Side-chain edits in a minibinder against a bacterial four helix bundle protein

A lysine stood out from a helix near the C-terminus of the target, a bacterial four helix bundle protein. In the starting model it showed both sides of its chemistry, offering a charged tip to a binder aspartate and a hydrocarbon stem to neighboring leucines.

The target sequence, possibly one domain of the full protein, was: MGEEKENVVCDKSYAFALRIVKLYKFLTEEQKEFVLAKQLLRSGTSIGANVEEAIAASSKADFVHKLNIAAKEARETSYWLRLLKDSQYLPEKAFDSIHEDCMQVRKIISKILITMKANS

The starting minibinder, 91 residues long, was: SNEKAIRKLLNMIEKAAKEDAFDDEFFDEFFDAFSNADLSADEWQAIGIGFIDIVDKKFNESGSEKALDILEEFAEQFEDHYDAKFGADSQ

This is the structural model for those sequences.
């Protein structure tokens, strides 16, 4: 996996985490939804946390393991976002925007997992 | 490590993309053929890149979760079979 791909997934997962924090504030402060919002916050910010651990990994096996955890957190985050939209806590336009960001992070992680590091 | 084997594998991906048939049967048949082809690690990576290119081209206009689900399924099976064949890095 190339250095450019590692920079992109790190940057995008961190930017996504910042948007998740903002959404958490909206849900708790304006929508008064606290339970699902906490689940969204945990899973949505865990994506970038596991990406950071993967980049710091000392072996390919650990790198792949951490990225797979990040992928699972991203799939969970997609679930919470759909649930919040369908339960009418999250307006559809806001959902479309942040859910697209989540899908892009999921796509980048999958491509990294497939391409394997060329120089080993 | 055989150009014919790589072409066969890429043709299987192209056919599945044309027919929109990335189902359990495809993944079972593909990874059976892929593992049995006795390809090098570099050739495995070439097939992975080819899969990404074909899927992205086929589903580029939709951007749908279907394409994402296909990539995620391939990635999971690719990693499992790759590790089984070449082993994980060790310390």
């Amino acid at each position: 996996m190339g250095e450019e791909k590692e920079n992109v997934v790190c940057d995008k997962s961190y930017a996504f985490a910042l948007r998740i924090v903002k959404l958490y504030k909206f849900l708790t402060e304006e929508q008064k939804e606290f339970v699902l919002a906490k689940q969204l916050l945990r899973s949505g910010t865990s994506i970038g946390a596991n990406v950071e651990e993967a980049i710091a990994a000392s072996s390919k096996a650990d790198f792949v393991h951490k990225l797979n955890i990040a992928a699972k957190e991203a799939r969970e985050t997609s679930y919470w976002l759909r649930l919040l939209k369908d339960s009418q806590y999250l307006p559809e336009k806001a959902f479309d925007s942040i859910h697209e960001d989540c899908m892009q992070v999921r796509k980048i992680i999958s491509k990294i997992l497939i391409t394997m590091k060329a120089n080993s | 490590s055989n150009e014919k084997a790589i072409r066969k594998l890429l043709n299987m991906i192209e056919k599945a993309a044309k027919e929109d048939a990335f189902d359990d049967e495809f993944f079972d048949e593909f990874f059976d053929a892929f593992s049995n082809a006795d390809l090098s690690a570099d050739e495995w990576q070439a097939i992975g890149i080819g899969f990404i290119d074909i899927v992205d081209k086929k589903f580029n206009e939709s951007g749908s979760e279907k394409a994402l689900d296909i990539l995620e399924e391939f990635a999971e099976q690719f990693e499992d079979h790759y590790d089984a064949k070449f082993g994980a890095d060790s310390q």

That lysine was target K107. The binder faced it and the surrounding helix with helices 3 and 4, which were joined by a short loop. All structures and outcomes here were computed by prediction, and none was confirmed by experiment. Each mutant was made from the best design so far, called the parent, and compared with it.

D56N, in binder helix 3, sent computed binding sharply down. D56 had formed salt bridges with target K107 and K111, and with asparagine there the binder could not be placed reliably. Asparagine is nearly the same size as aspartate but uncharged, so the negative charge was probably what mattered.

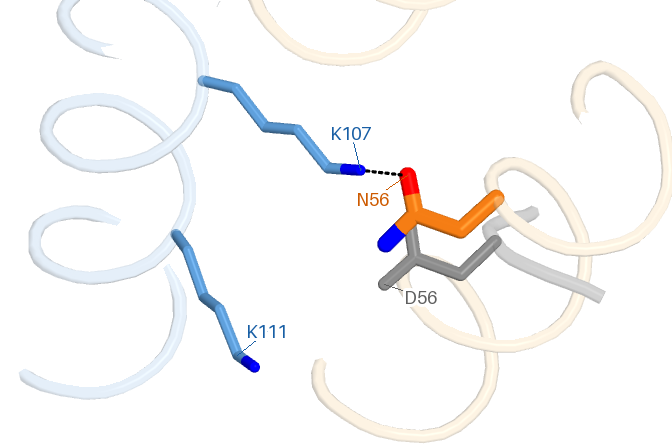
Binder edit D56N beside target K107 and K111, with the old side chain in gray, the new one in orange and target residues in blue. Each close-up shows one of several predicted models, with close polar atoms joined by dashes; only those that persist from model to model count as bonds in the text.

G63S, in the binder loop, improved predicted binding. The glycine had made no consistent contact, whereas serine rested against target M103, and binder S62 gained a backbone hydrogen bond to target K107. Being less flexible than glycine, serine may have steadied the loop. This mutant became the parent.

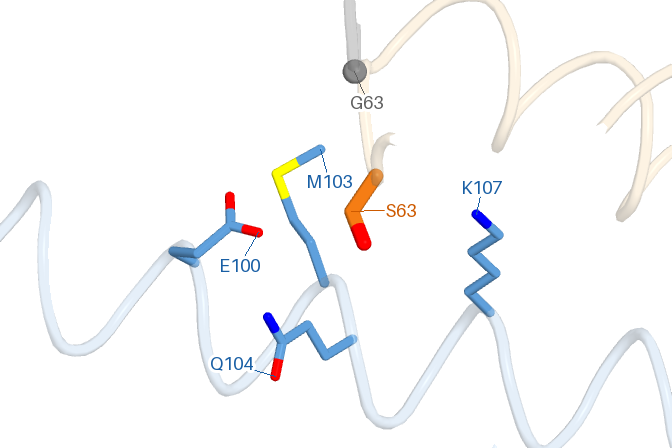
Binder edit G63S with target E100, M103, Q104 and K107.

A41P, in binder helix 3, was predicted to be neutral. Alanine had only grazed target A118, and proline sat more fully against it. That small nonpolar contact apparently added too little to register, and the parent stayed as it was.

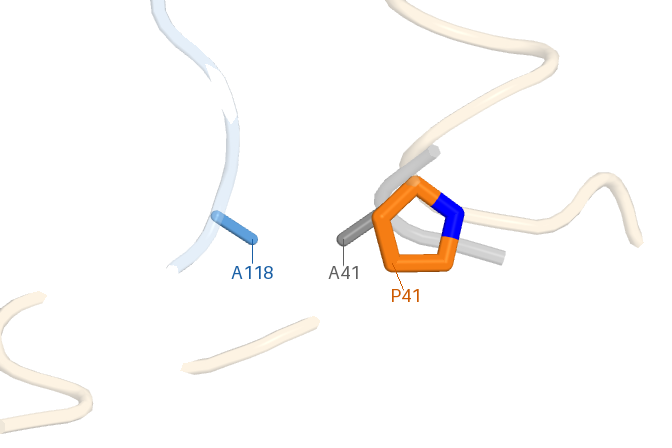
Binder edit A41P next to target A118.

L71H, in binder helix 4, came out far behind in the prediction. Leucine had lain against target K107, while histidine only brushed target K107, S110 and I114. Binder E61 and S62 lost their backbone hydrogen bonds to that lysine, although binder D69 gained a salt bridge with target R106. A polar ring seemed a poor support for the lysine's stem.

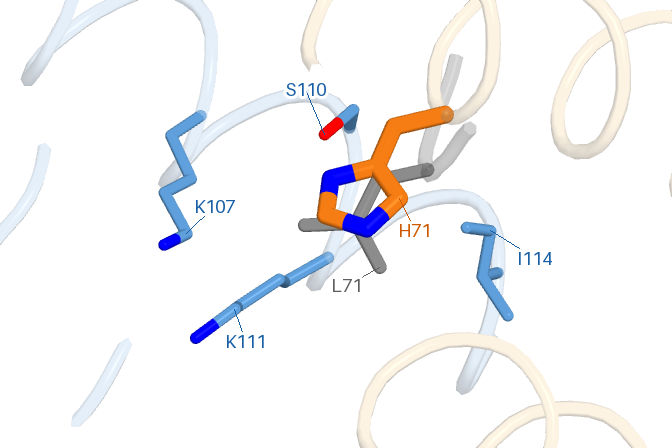
Binder edit L71H among target K107, S110, K111 and I114.

With L68V, also in helix 4, computed binding went up greatly. Valine touched the same target residues as leucine had: M103, R106 and K107. Nearby, binder S63 reached target Q104, and binder D69 formed a salt bridge with target R106. The shorter side chain may have let its neighbors settle closer while keeping the contact nonpolar. The edit joined G63S in the parent.

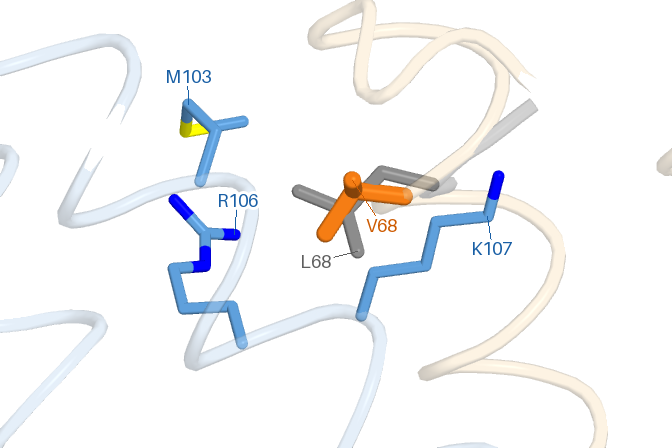
Binder edit L68V with target M103, R106 and K107.

E61G, in the binder loop, left predicted binding unchanged. Both glutamate and glycine made a backbone hydrogen bond to target K107, which plausibly explained why the side chain was dispensable. The parent was retained.

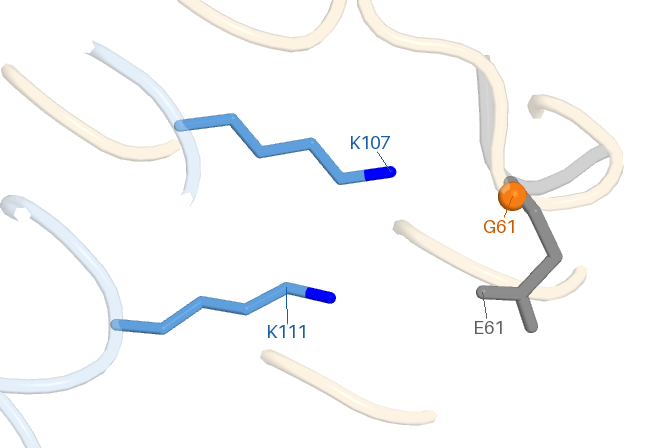
Binder edit E61G near target K107 and K111.

A75M, in binder helix 4, was predicted to be strongly deleterious. Alanine had sat against target I114, and methionine extended the contact to target S110 and L113. The added contacts did not explain the loss, though a long side chain may have crowded a spot where the helices ran close together.

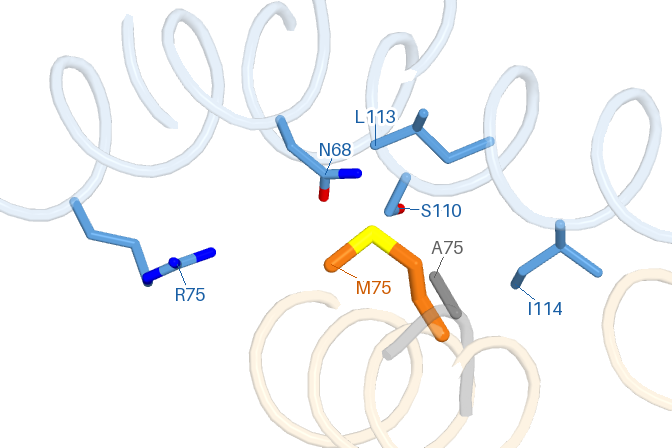
Binder edit A75M with target S110, L113 and I114, along with target N68 and R75.

The binder edit V68D greatly reduced predicted binding. Valine had nestled among target M103, R106 and K107, but the aspartate mutant yielded no dependable model of the complex. An acid might seem to suit two basic neighbors, yet this position probably met their hydrocarbon stems and the methionine, where burying a charge would be costly.

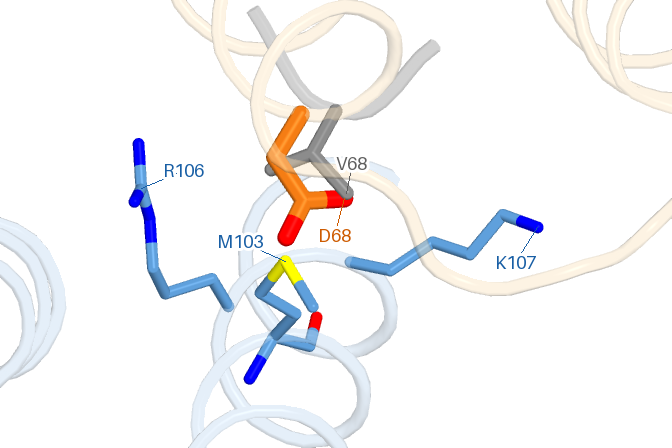
Binder edit V68D with target M103, R106 and K107.

Computed binding also fell steeply with the binder edit L71R. Leucine had leaned on target K107, and with arginine the binder's placement became uncertain. A positive charge beside the lysine was likely repulsive. Taken with the histidine result, this suggested a need for a nonpolar side chain here.

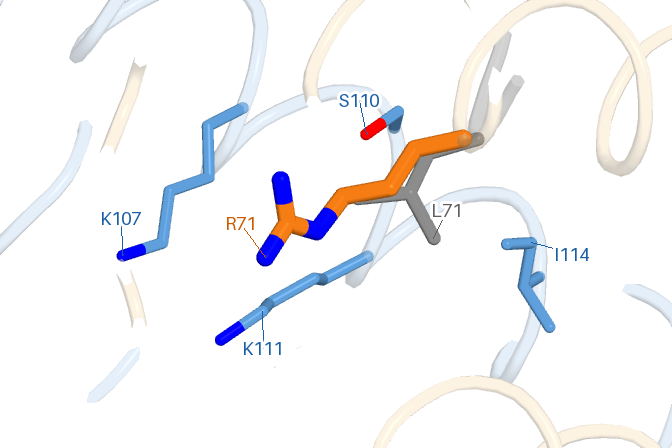
Binder edit L71R among target K107, S110, K111 and I114.

A41P and E61G, made together in the binder, came out ahead in the prediction. Proline lightly touched target A118, where alanine had no lasting contact in this parent, and glycine preserved the backbone hydrogen bond to target K107. Binder Y82 also gained contact with target A118. Each edit had been neutral alone, A41P in an earlier parent, so small effects may have added up. Both were carried forward.

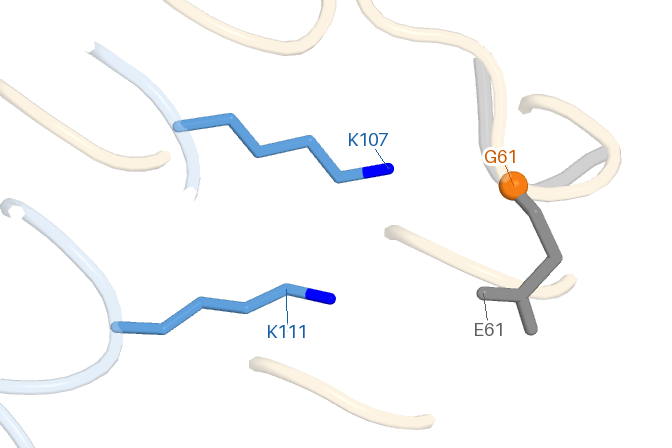
Binder edit E61G, from the pair with A41P, near target K107 and K111.

P41M with D56Y was predicted to be highly deleterious. In the parent, binder P41 had skimmed target A118 and binder D56 had paired with target K107 and K111, but the mutant had no trustworthy arrangement on the target. Loss of the charge was a likely cause given D56N, although the methionine's share could not be separated.

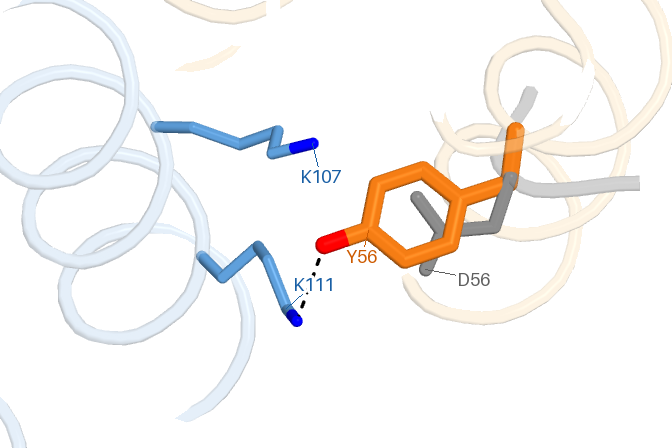
Binder edit D56Y, from the pair with P41M, beside target K107 and K111.

Y82F, in binder helix 4, made no appreciable difference to computed binding. Both rings lay against target K117 and A118, suggesting that the tyrosine hydroxyl contributed little. The parent kept its tyrosine.

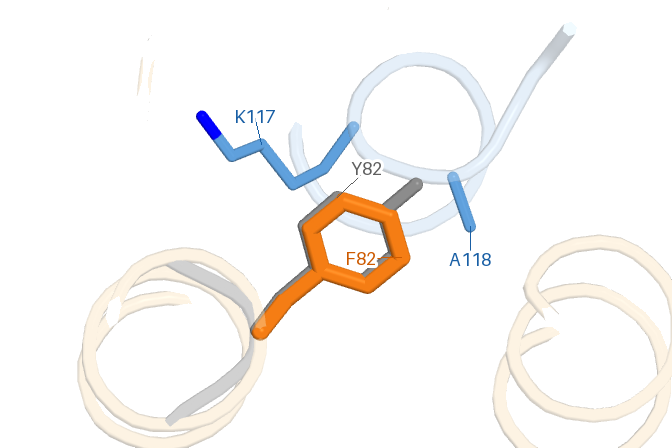
Binder edit Y82F with target K117 and A118.

G48I in binder helix 3, combined with F78D in helix 4, drove computed binding far down. Isoleucine met target I114 and T115, where glycine had hardly reached I114. Phenylalanine had covered target K117 and A118, whereas aspartate made only glancing contact with I114 and K117. Binder Q45 lost its hydrogen bond to the target T115 backbone, and binder Y82 traded its contact with target A118 for a hydrogen bond to the K117 backbone. Either added bulk or the swap of a ring for a charge could have been responsible.

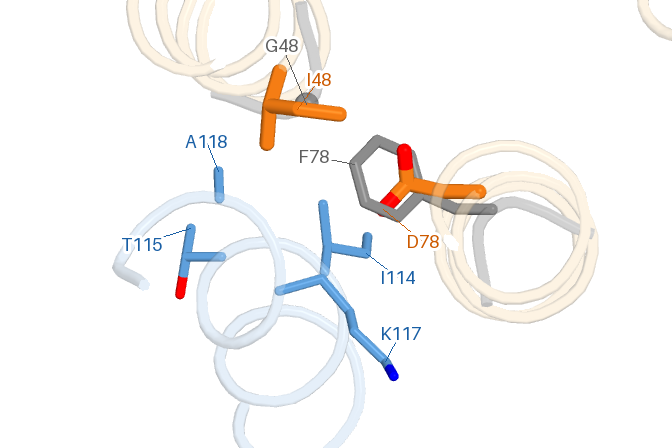
Binder edits G48I and F78D with target I114, T115, K117 and A118.

S63A, in the binder loop, finished level with the parent in the prediction. Alanine kept serine's contacts with target M103 and Q104 and added K107, while binder Q91 reached target K60. The earlier gain over glycine therefore seemed to come from having a small side chain, with or without a hydroxyl. Serine stayed.

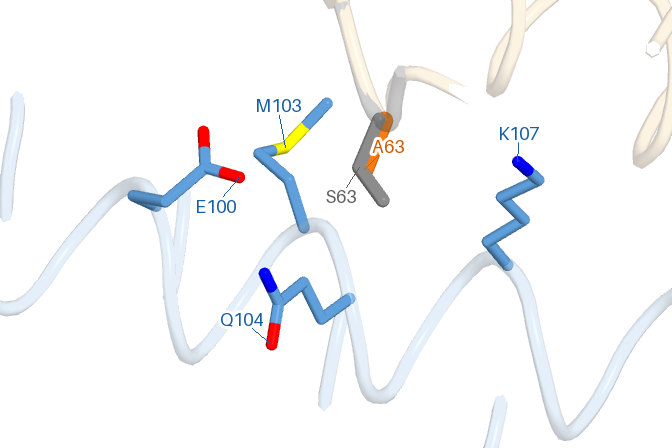
Binder edit S63A with target E100, M103, Q104 and K107.

E72D, in binder helix 4, reduced predicted binding by a wide margin. Glutamate had stretched along target R75 and R106 and formed a salt bridge with R106. Aspartate kept the bridge and hydrogen-bonded to target S110, but no longer lay along the arginines. Charge alone was apparently insufficient without glutamate's extra methylene.

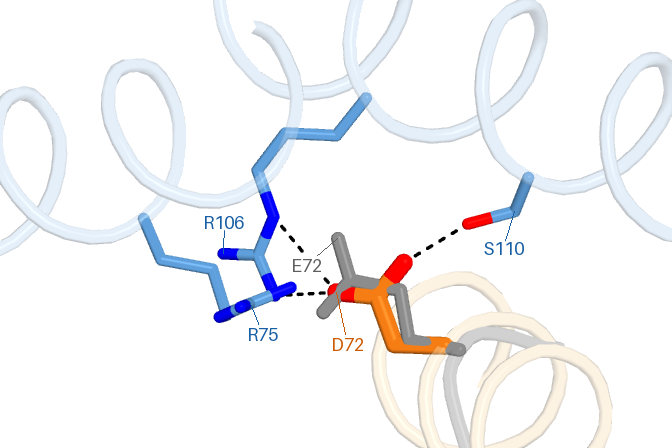
Binder edit E72D with target R75, R106 and S110.

E72W, at the same binder position, fell far behind the parent in the prediction. Tryptophan touched target A71 and gave up both the salt bridge with target R106 and the close fit along the arginines. A large ring seemed no substitute for an acid of suitable reach.

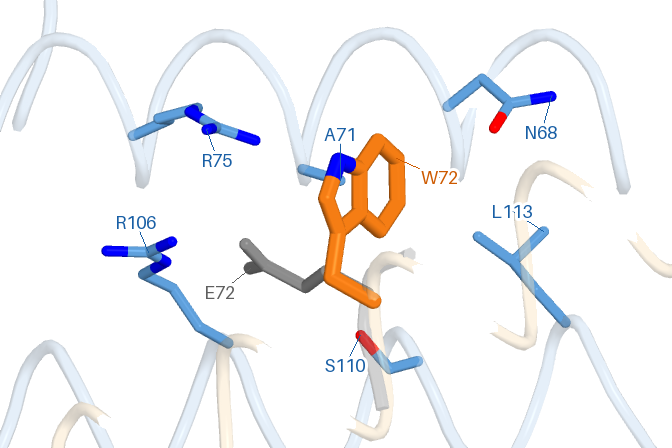
Binder edit E72W with target residues including A71, R75 and R106.

Predicted binding was unchanged by A67S, in binder helix 4. Neither alanine nor serine made persistent contact with the target, so the added hydroxyl presumably had little to act on. The edit was not kept.

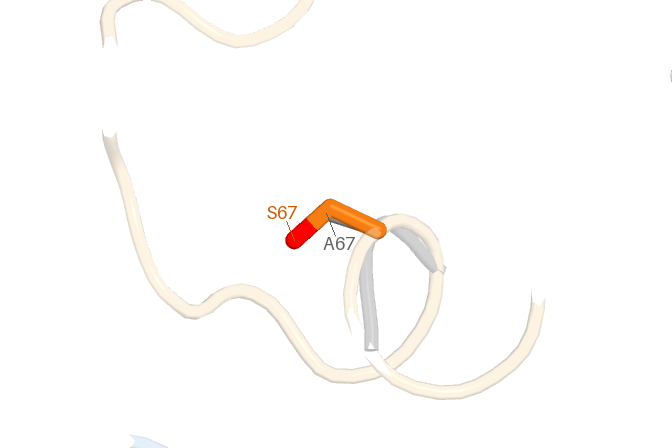
Binder edit A67S, with no target residue near enough to be drawn.

E79S with Y82H, both in binder helix 4, lowered computed binding. Serine still touched target K117 but lacked glutamate's hydrogen bond to target N68. Histidine stayed against K117 and hydrogen-bonded to its backbone, but lost tyrosine's contact with target A118. Binder F78 gained contact with target I114, while binder Q45 lost its bond to the target T115 backbone. Shorter reach at either edited position might have accounted for the decline.

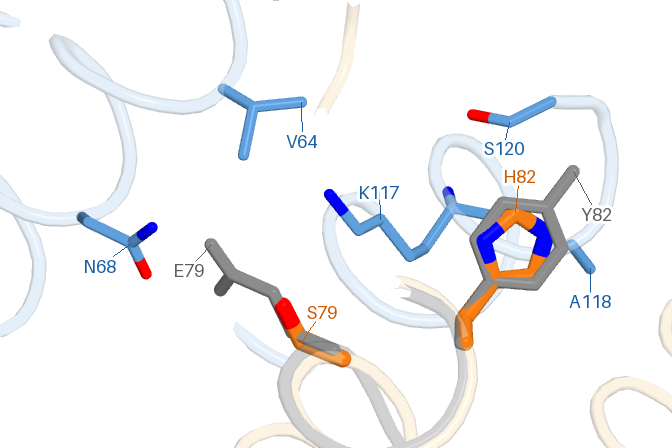
Binder edits E79S and Y82H with target V64, N68, K117, A118 and S120.

D42N in binder helix 3, together with F78T in helix 4, was predicted to be deleterious. Position 42 merely shifted a faint contact from target S120 to A118. Threonine lost phenylalanine's contacts with target K117 and A118, although binder L71 now reached target I114. The missing ring was the more plausible cause, but neither edit was tested alone.

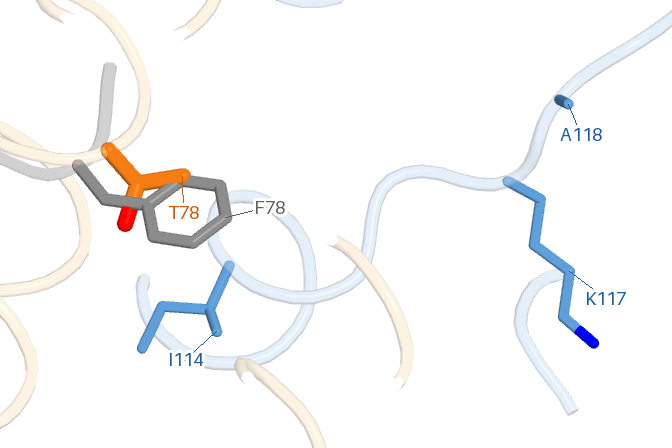
Binder edit F78T, from the pair with D42N, with target I114, K117 and A118.

The best design overall carried A41P, E61G, G63S and L68V. Its predicted binding was greatly improved over the start, and its interface was modelled with confidence.

Its sequence was: SNEKAIRKLLNMIEKAAKEDAFDDEFFDEFFDAFSNADLSPDEWQAIGIGFIDIVDKKFNGSSSEKAVDILEEFAEQFEDHYDAKFGADSQ

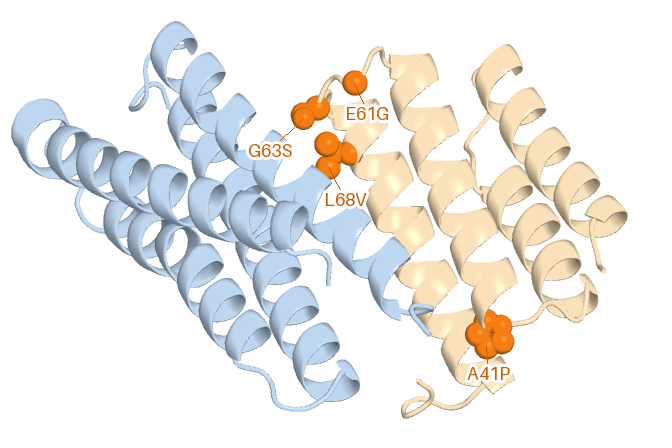
The whole final complex, with the target in pale blue, the binder in pale orange and the side chains that differ from the start as orange spheres.

Against this target, the predictions favored acids at the tips of the basic residues and nonpolar side chains along their stems. That meant aspartate at binder position 56 for target K107 and K111, and full-length glutamate at position 72 for target R75 and R106. Alongside these, they favored compact valine at binder position 68, leucine at 71 and small alanine at 75. In the loop, serine or alanine at 63 suited target M103 and Q104, and glycine at 61 helped when paired with proline at 41.

Toward the target's C-terminus, the predictions favored aromatic rings at binder positions 78 and 82 over target K117 and A118, and glutamate at 79 for target N68, though this evidence came mostly from paired edits. Binder Q45, I52, D69 and F74 also lined the modelled interface but were never varied. The changes to avoid, by these predictions, were removing the charge at binder position 56, putting polar or charged groups at 68 or 71, adding bulk at 75, and replacing the glutamate at 72 with a shorter acid or a large ring.